# Side-chain changes in a minibinder against ribosomal RNA small subunit methyltransferase G

A surface rich in alanine and leucine offers a binder plenty of nonpolar area but few polar side chains to fix its orientation. This is the problem posed by a largely helical site on ribosomal RNA small subunit methyltransferase G from an FCB group bacterium.

Target sequence: MAQAAQSLQVYAEELTHFAPRINLISLEDLRRINDHHLIPALRLAADIALHPRSRILDVGSGAGLPGIPLALALPASRFTLVEARRRRSNFLRHCVRTLHLTNVDVVNGRVEDLRTGPNDIVLSRAVGGLRQLQEAAAAHLSPHGVYLTTRGPNDDRPTPDHEAKAPASGPPGTVVTLHRATCG

Starting 66-residue minibinder: MTIRELIKELPGLTEEDVDALEEFLRTFSEEFAREFINEAEKDPELQREMLAHAKRFVRIKRAKRQ

Folding the sequences together gives this model.
């Protein structure tokens, strides 16, 4: 049976080549990509696909996780990858060219200094606190938009205008979909 | 094989289920849609999750047409 996710394998190879040179990604994340942990990416893509042709902002994209795998899976959605560090944003642009991703824009800058959006979804690999992420990205989210993130090792509650739709607790890496709190 | 033909090989699906899955999986690249189906064949829980997403997708899409 032919491997269906060859694009993701090409991306993993680029990560393996560049990660040691520019400290791009943790060893744990690199192992996940190299071991073809496709199912978690498919599950996340399935949540996003419920909102077809959505506009997605990936904050602090780093090595392109989760934005690049998702853009590969969902060609009808449009992704903006924000990365403040120039070497990392250059790597992301390299990936976009190498993978022929026509649905991805890379922006070098800090999200709080940018004007993007409105976005239907804000993505992040939650590395710090969810509250800090939500505060930094709130201006980029449409009134009906959602945060889509994994739980980080530091489990902060969302801001008052957002609420969790997935389990409030769980191991790191659990997918958490946050919606805006009940808005009138 | 087409995406629809692959979906039909999954056990226990009604014609409506097949229609919903096909419509949902068209939002994916062909490469990822095929992998999703292949993994669902091996994993009945993933198949149920995929079907649930497909049914929700169709419901949301029909609501937006109104």
């Amino acid at each position: 049976m032919a491997q269906a996710a060859q694009s993701l394998q090409v991306y993993a190879e680029e990560l393996t080549h560049f990660a040691p040179r520019i400290n791009l990604i943790s060893l744990e994340d690199l192992r996940r990509i190299n071991d073809h942990h496709l199912i978690p990416a498919l599950r996340l893509a399935a949540d996003i696909a419920l909102h077809p042709r959505s506009r997605i902002l990936d904050v602090g994209s780093g090595a392109g996780l989760p934005g690049i795998p998702l853009a590969l899976a969902l060609p009808a959605s449009r992704f903006t990858l924000v990365e403040a560090r120039r070497r990392r944003s250059n790597f992301l642009r390299h990936c976009v060219r190498t993978l022929h991703l026509t649905n991805v824009d890379v922006v070098n800058g800090r999200v709080e200094d940018l004007r993007t959006g409105p976005n239907d979804i804000v993505l992040s690999r939650a590395v710090g606190g969810l509250r800090q992420l939500q505060e930094a990205a709130a201006a980029h989210l449409s009134p009906h938009g959602v945060y889509l993130t994994t739980r980080g090792p530091n489990d902060d509650r969302p801001t008052p205008d957002h609420e969790a739709k997935a389990p409030a607790s769980g191991p790191p890496g659990t997918v958490v979909t946050l919606h805006r709190a009940t808005c009138g | 094989m087409t995406i629809r033909e692959l979906i039909k090989e999954l056990p226990g699906l009604t014609e409506e289920d097949v229609d919903a899955l096909e419509e949902f999986l068209r939002t994916f690249s062909e490469e990822f849609a095929r992998e999703f189906i292949n993994e669902a064949e091996k994993d009945p829980e993933l198949q149920r999750e995929m079907l649930a997403h497909a049914k929700r997708f169709v419901r949301i899409k029909r609501a937006k047409r109104q």

All structures and binding effects described here are computed, not measured. Each step alters the best design so far and is compared with it.

## Step 1: H53N and I60F

With H53N and I60F, the binder is predicted to bind about as before. In its fourth helix, Asn53 rests on target Ala46 as histidine does, while Phe60 only grazes Leu50, the target residue that isoleucine lies against. Binder Glu35 also leaves target Ala4. Neither change is kept.

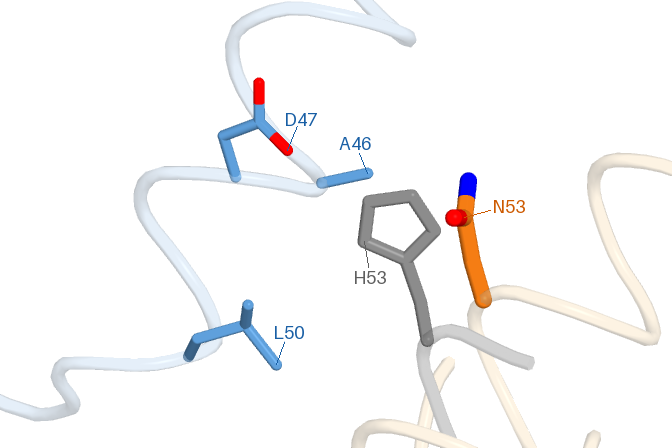
H53N near target Ala46, Asp47 and Leu50, with the old side chain gray, the new one orange and target residues blue. In every panel, a dashed line is a polar contact in that particular model; a bond that most other predictions lack is treated as absent in the text.

## Step 2: S29Y

S29Y greatly weakens the predicted interaction. The binder's loop residue Ser29 hydrogen-bonds to the target backbone at Leu72 and Ala73 and lies against Pro75. The variant cannot be placed reliably, perhaps because tyrosine is too large for so close an approach. Serine stays.

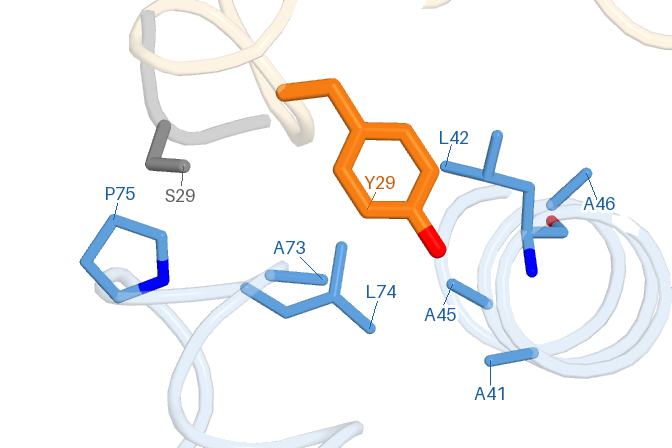
S29Y laid onto the earlier design's pose, near target Ala73, Leu74 and Pro75.

## Step 3: R56W

The R56W variant's computed affinity falls sharply, and the change is dropped. Arg56, in the binder's fourth helix, only brushes target Leu50, and the variant has no dependable pose. So slight a contact does not explain the loss.

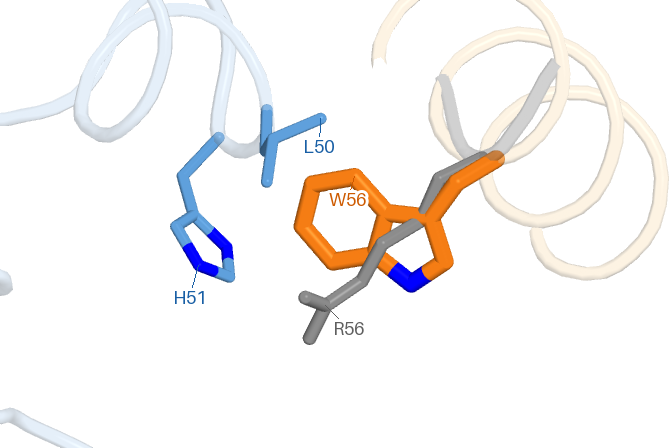
R56W laid onto the earlier design's pose, beside target Leu50 and His51.

## Step 4: E31N and E35W

When the binder carries E31N and E35W in its third helix, its affinity is expected to rise. Glu35 touches only target Ala4, whereas Trp35 spreads over target Leu8, Leu38, Ile39 and Leu42. Asn31 trades glutamate's hydrogen bonds with target Gln6 and Ser7 for bonds to the backbone of Ala4 and Ala5. Covering a nonpolar patch with the broad indole ring plausibly helps, but this step cannot separate the two changes. Both are carried forward.

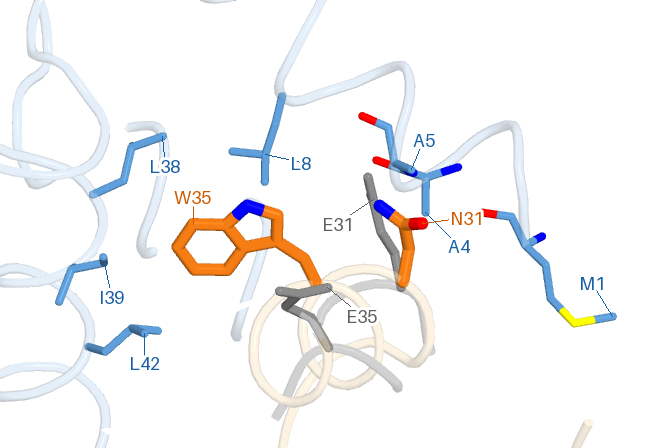
E31N and E35W with target Ala4, Ala5, Leu8, Leu38, Ile39 and Leu42.

## Step 5: F36Y

Introduced into the third helix, F36Y improves the predicted affinity and is kept. Both rings lie against target Leu42, and the added hydroxyl shows no hydrogen bond to the target. Binder Phe28 and Asn31 lose contact with target Ala73 and Ala5, respectively. The contacts leave the gain unexplained.

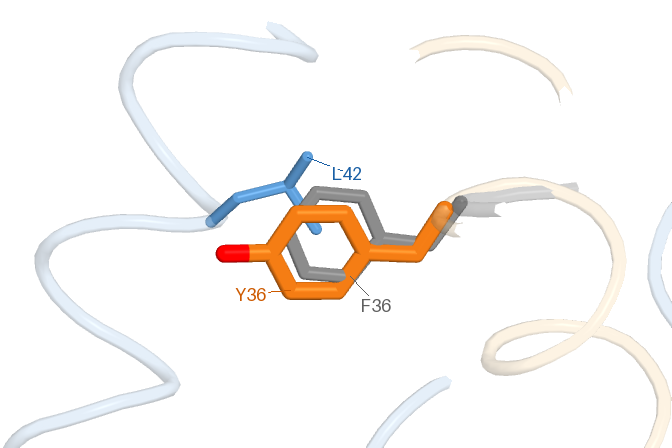
F36Y beside target Leu42.

## Step 6: F24L

In the model, F24L appears to impair binding. Phe24, in the binder's second helix, covers target Ala46, while leucine scarcely reaches target Ala49. Binder Glu39 also loses target Ile39. The larger ring probably fills the space above a small alanine better, and it stays.

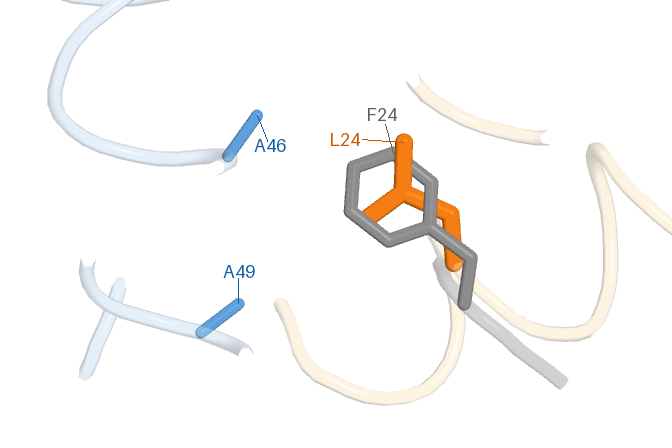
F24L with target Ala46 and Ala49.

## Step 7: S29Y

Given S29Y, the updated binder is predicted to bind far less readily. Tyr29 keeps the backbone bond to target Ala73 and the contact with Pro75, but serine's bond to target Leu72 disappears and the binder shifts. This again suggests that the position suits a small hydrogen-bonding side chain. Serine is retained.

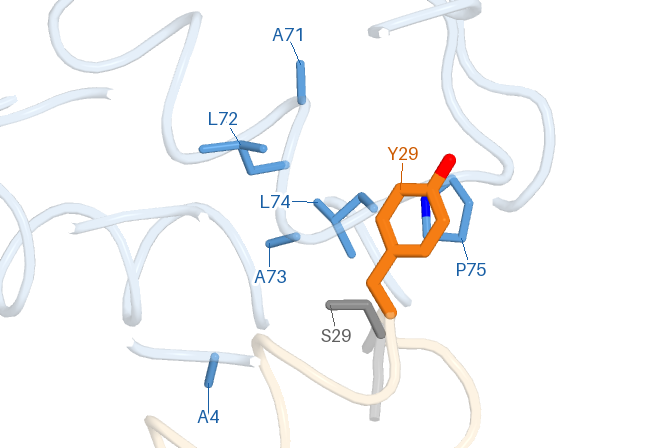
S29Y beside target Leu72, Ala73, Leu74 and Pro75.

## Step 8: F57I

F57I weakens the modelled interaction and is set aside. Both fourth-helix residues meet target Ala49 and Leu50, but the surrounding contacts rearrange. Binder Phe32, Leu46 and Ile60 lose target Leu8, Ile39 and Leu50, respectively, while gains include a hydrogen bond from binder His53 to target Asp47. A branched side chain may seat this helix less well than a flat ring.

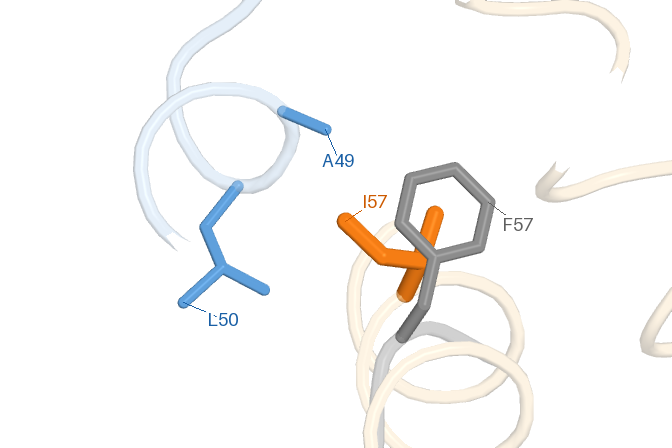
F57I with target Ala49 and Leu50.

## Step 9: F28V

Predicted affinity drops steeply for the F28V variant. Phe28 reaches from the binder's loop to target Ala45 and Leu74, and valine is probably too short to span them, although its placement is too uncertain to tell. Phenylalanine stays.

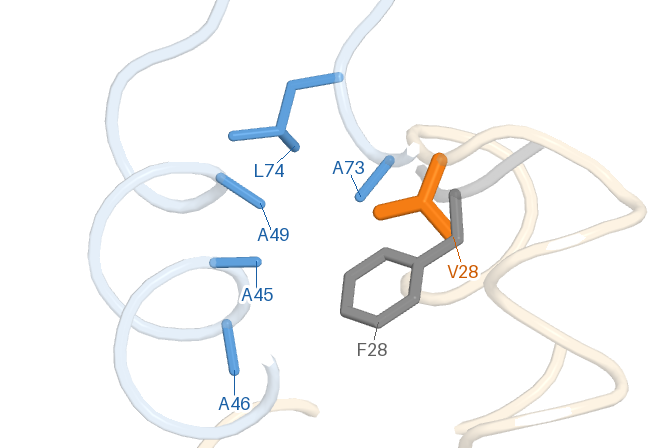
F28V near target Ala45, Ala46, Ala49 and Leu74.

## Step 10: N31K

Should the binder carry N31K, its affinity is expected to fall. Asn31 at this stage lies along target Ala2, Gln3 and Ala4, bonding to the Gln3 backbone. Lysine merely skims target Ala5, and binder Phe28 exchanges target Leu74 for Ala73. The lost hydrogen bond and packing are likely causes, and the change is discarded.

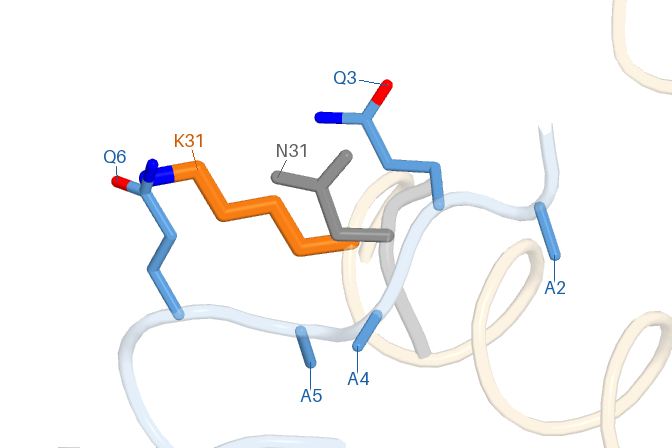
N31K beside target residues Ala2 through Gln6.

## Step 11: F28R

Placed in the binder's loop, F28R severely compromises computed affinity and is not kept. No trustworthy pose emerges to show what replaces the ring's contacts with target Ala45 and Leu74. Arginine has length but carries a charge, so together with valine it suggests a need for both bulk and nonpolar character.

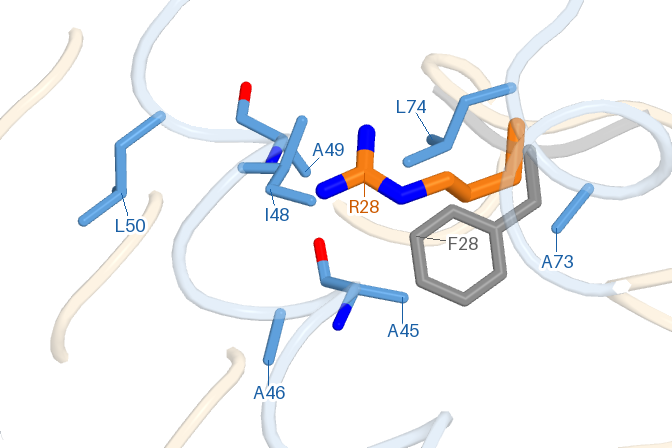
F28R laid onto the earlier design's pose, near target Ala45, Ala49 and Leu74.

## Step 12: F57Y

As modelled, F57Y appears to leave binding about the same. Tyr57 holds target Leu50 while giving up Ala49. Since isoleucine keeps both contacts yet fares worse, ring shape may matter more than touching that alanine. Phe57 remains.

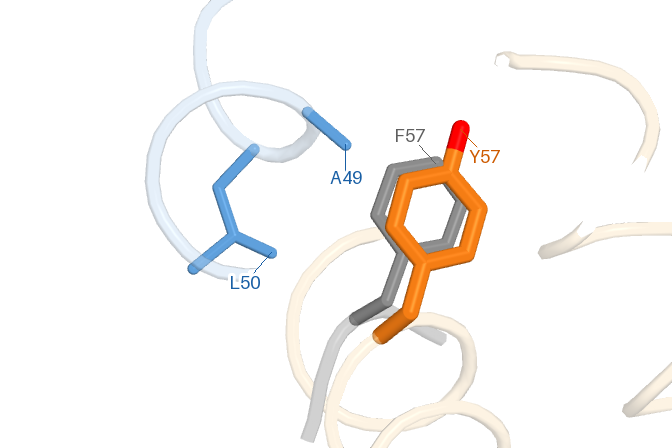
F57Y with target Ala49 and Leu50.

## Step 13: N31H

With N31H, the binder is predicted to bind much as before. His31 lies against target Ala4 and Ala5 and bonds to their backbone, apparently an even exchange for asparagine's bond to target Gln3. The change is not adopted.

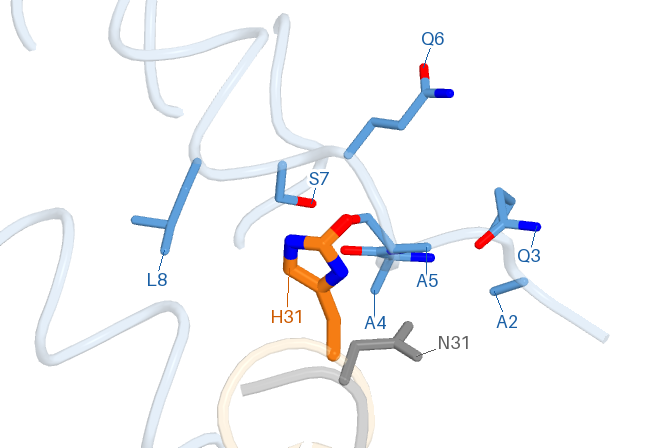
N31H beside target Gln3, Ala4 and Ala5.

## Step 14: R56E

R56E greatly strengthens the predicted interaction and is carried forward. Arg56 by now forms a salt bridge with target Asp47, whereas Glu56 rests on target Leu50. Binder Phe24 and Phe28 gain target Ala49, and binder Phe32 gains target Ala45, while binder Leu46, Phe57 and Ile60 give up some packing. Closer seating of the aromatic cluster may outweigh the lost salt bridge, although the contacts do not explain why glutamate would promote it.

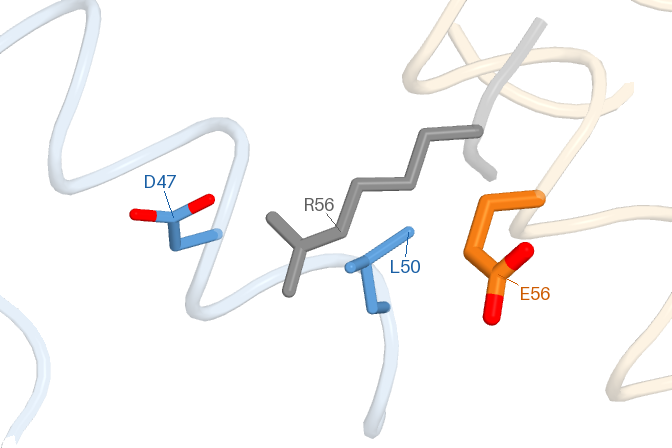
R56E with target Asp47 and Leu50.

## Step 15: N31E

The N31E variant's computed affinity increases, and the restored glutamate is kept. Asn31 now makes only glancing contact with target Ala4 and Ala5. Glu31 bonds to the backbone of target Gln6 and Ser7 and to the Ser7 side chain. A carboxylate suits the exposed amide groups at the start of a helix, which may explain the gain, though binder Phe32 and Leu46 also change partners. In hindsight, Trp35 probably drives the gain in step 4, if the same preference holds in that earlier design.

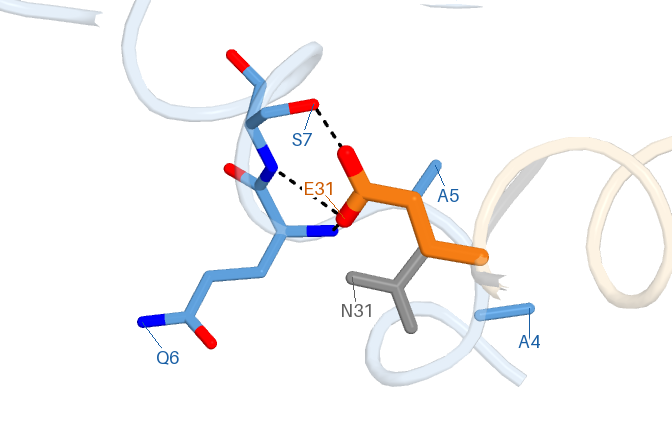
N31E with target Ala4, Ala5, Gln6 and Ser7.

## Step 16: H53R

If the binder carries H53R, its affinity is expected to hold roughly steady. Both residues lie against target Ala46 and Leu50, and arginine replaces the hydrogen bond to target Asp47 with a salt bridge. The cost of desolvating the charges may cancel their attraction. His53 stays.

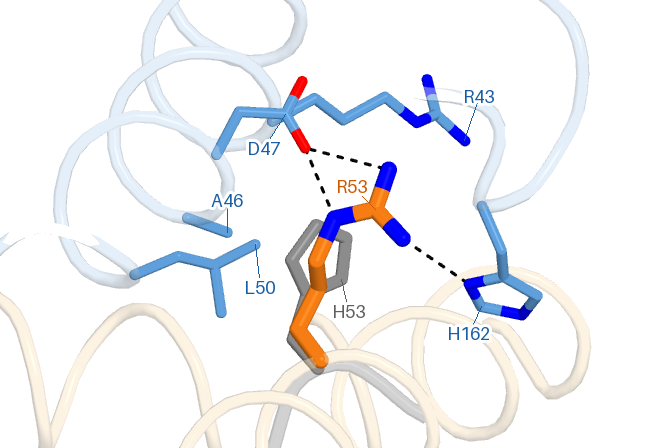
H53R near target Ala46, Asp47 and Leu50.

## Step 17: L46Y

Introduced into the fourth helix, L46Y lowers the predicted affinity and is dropped. Binder Tyr46 keeps leucine's contact with target Arg43 and adds target Ile39, so the contacts do not account for the decline.

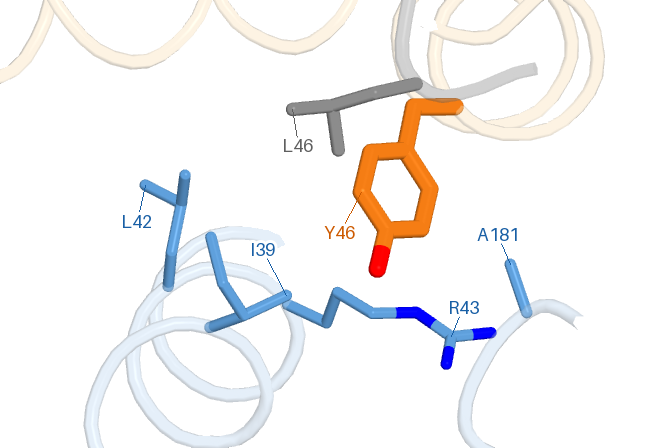
L46Y near target Ile39, Leu42 and Arg43.

## Step 18: E31L

In the model, E31L appears to impair binding. Leucine touches target Ala4, but its side chain cannot make glutamate's hydrogen bonds to target Gln6 and Ser7. Binder Phe28 also loses target Ala46. As with lysine, the missing bonds probably matter, and Glu31 stays.

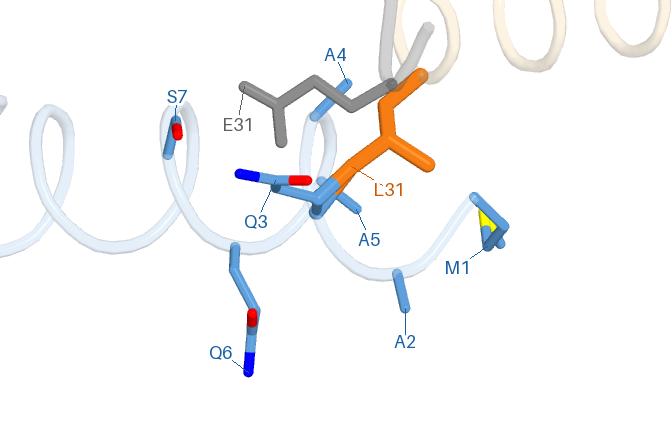
E31L beside target residues Met1 through Ser7.

## The best design

The best design overall is that of step 15, which differs from the start by E35W, F36Y and R56E. It is predicted to bind far better than the start, and its interface is modelled with confidence.

Final sequence: MTIRELIKELPGLTEEDVDALEEFLRTFSEEFARWYINEAEKDPELQREMLAHAKEFVRIKRAKRQ

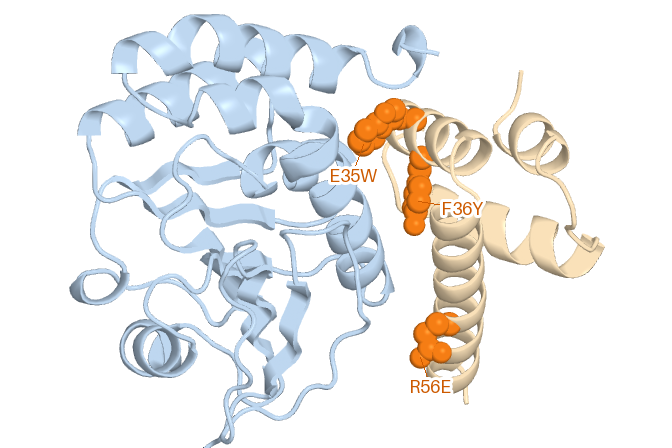
The final complex, with the target pale blue, the binder pale orange and side chains that differ from the start as orange spheres.

## What this target wants from a binder

The predictions favor aromatic side chains over the target's nonpolar surface. Binder Phe24 and Phe28 together cover target Ala45, Ala46, Ala49 and Leu74, while binder Trp35 and Tyr36 cover the patch around target Leu42. Phenylalanine or tyrosine at binder position 57 serves against target Leu50.

They also favor polar anchors on the target's backbone: a small binder Ser29 against target Leu72 and Ala73, and binder Glu31 against target Gln6 and Ser7. Glutamate is preferred at binder position 56, and salt bridges to target Asp47 bring no evident advantage.

The largest predicted penalties come from tyrosine at binder position 29, tryptophan at 56, and valine or arginine at 28. Leucine at 24, isoleucine at 57, lysine or leucine at 31 and tyrosine at 46 are also disfavored.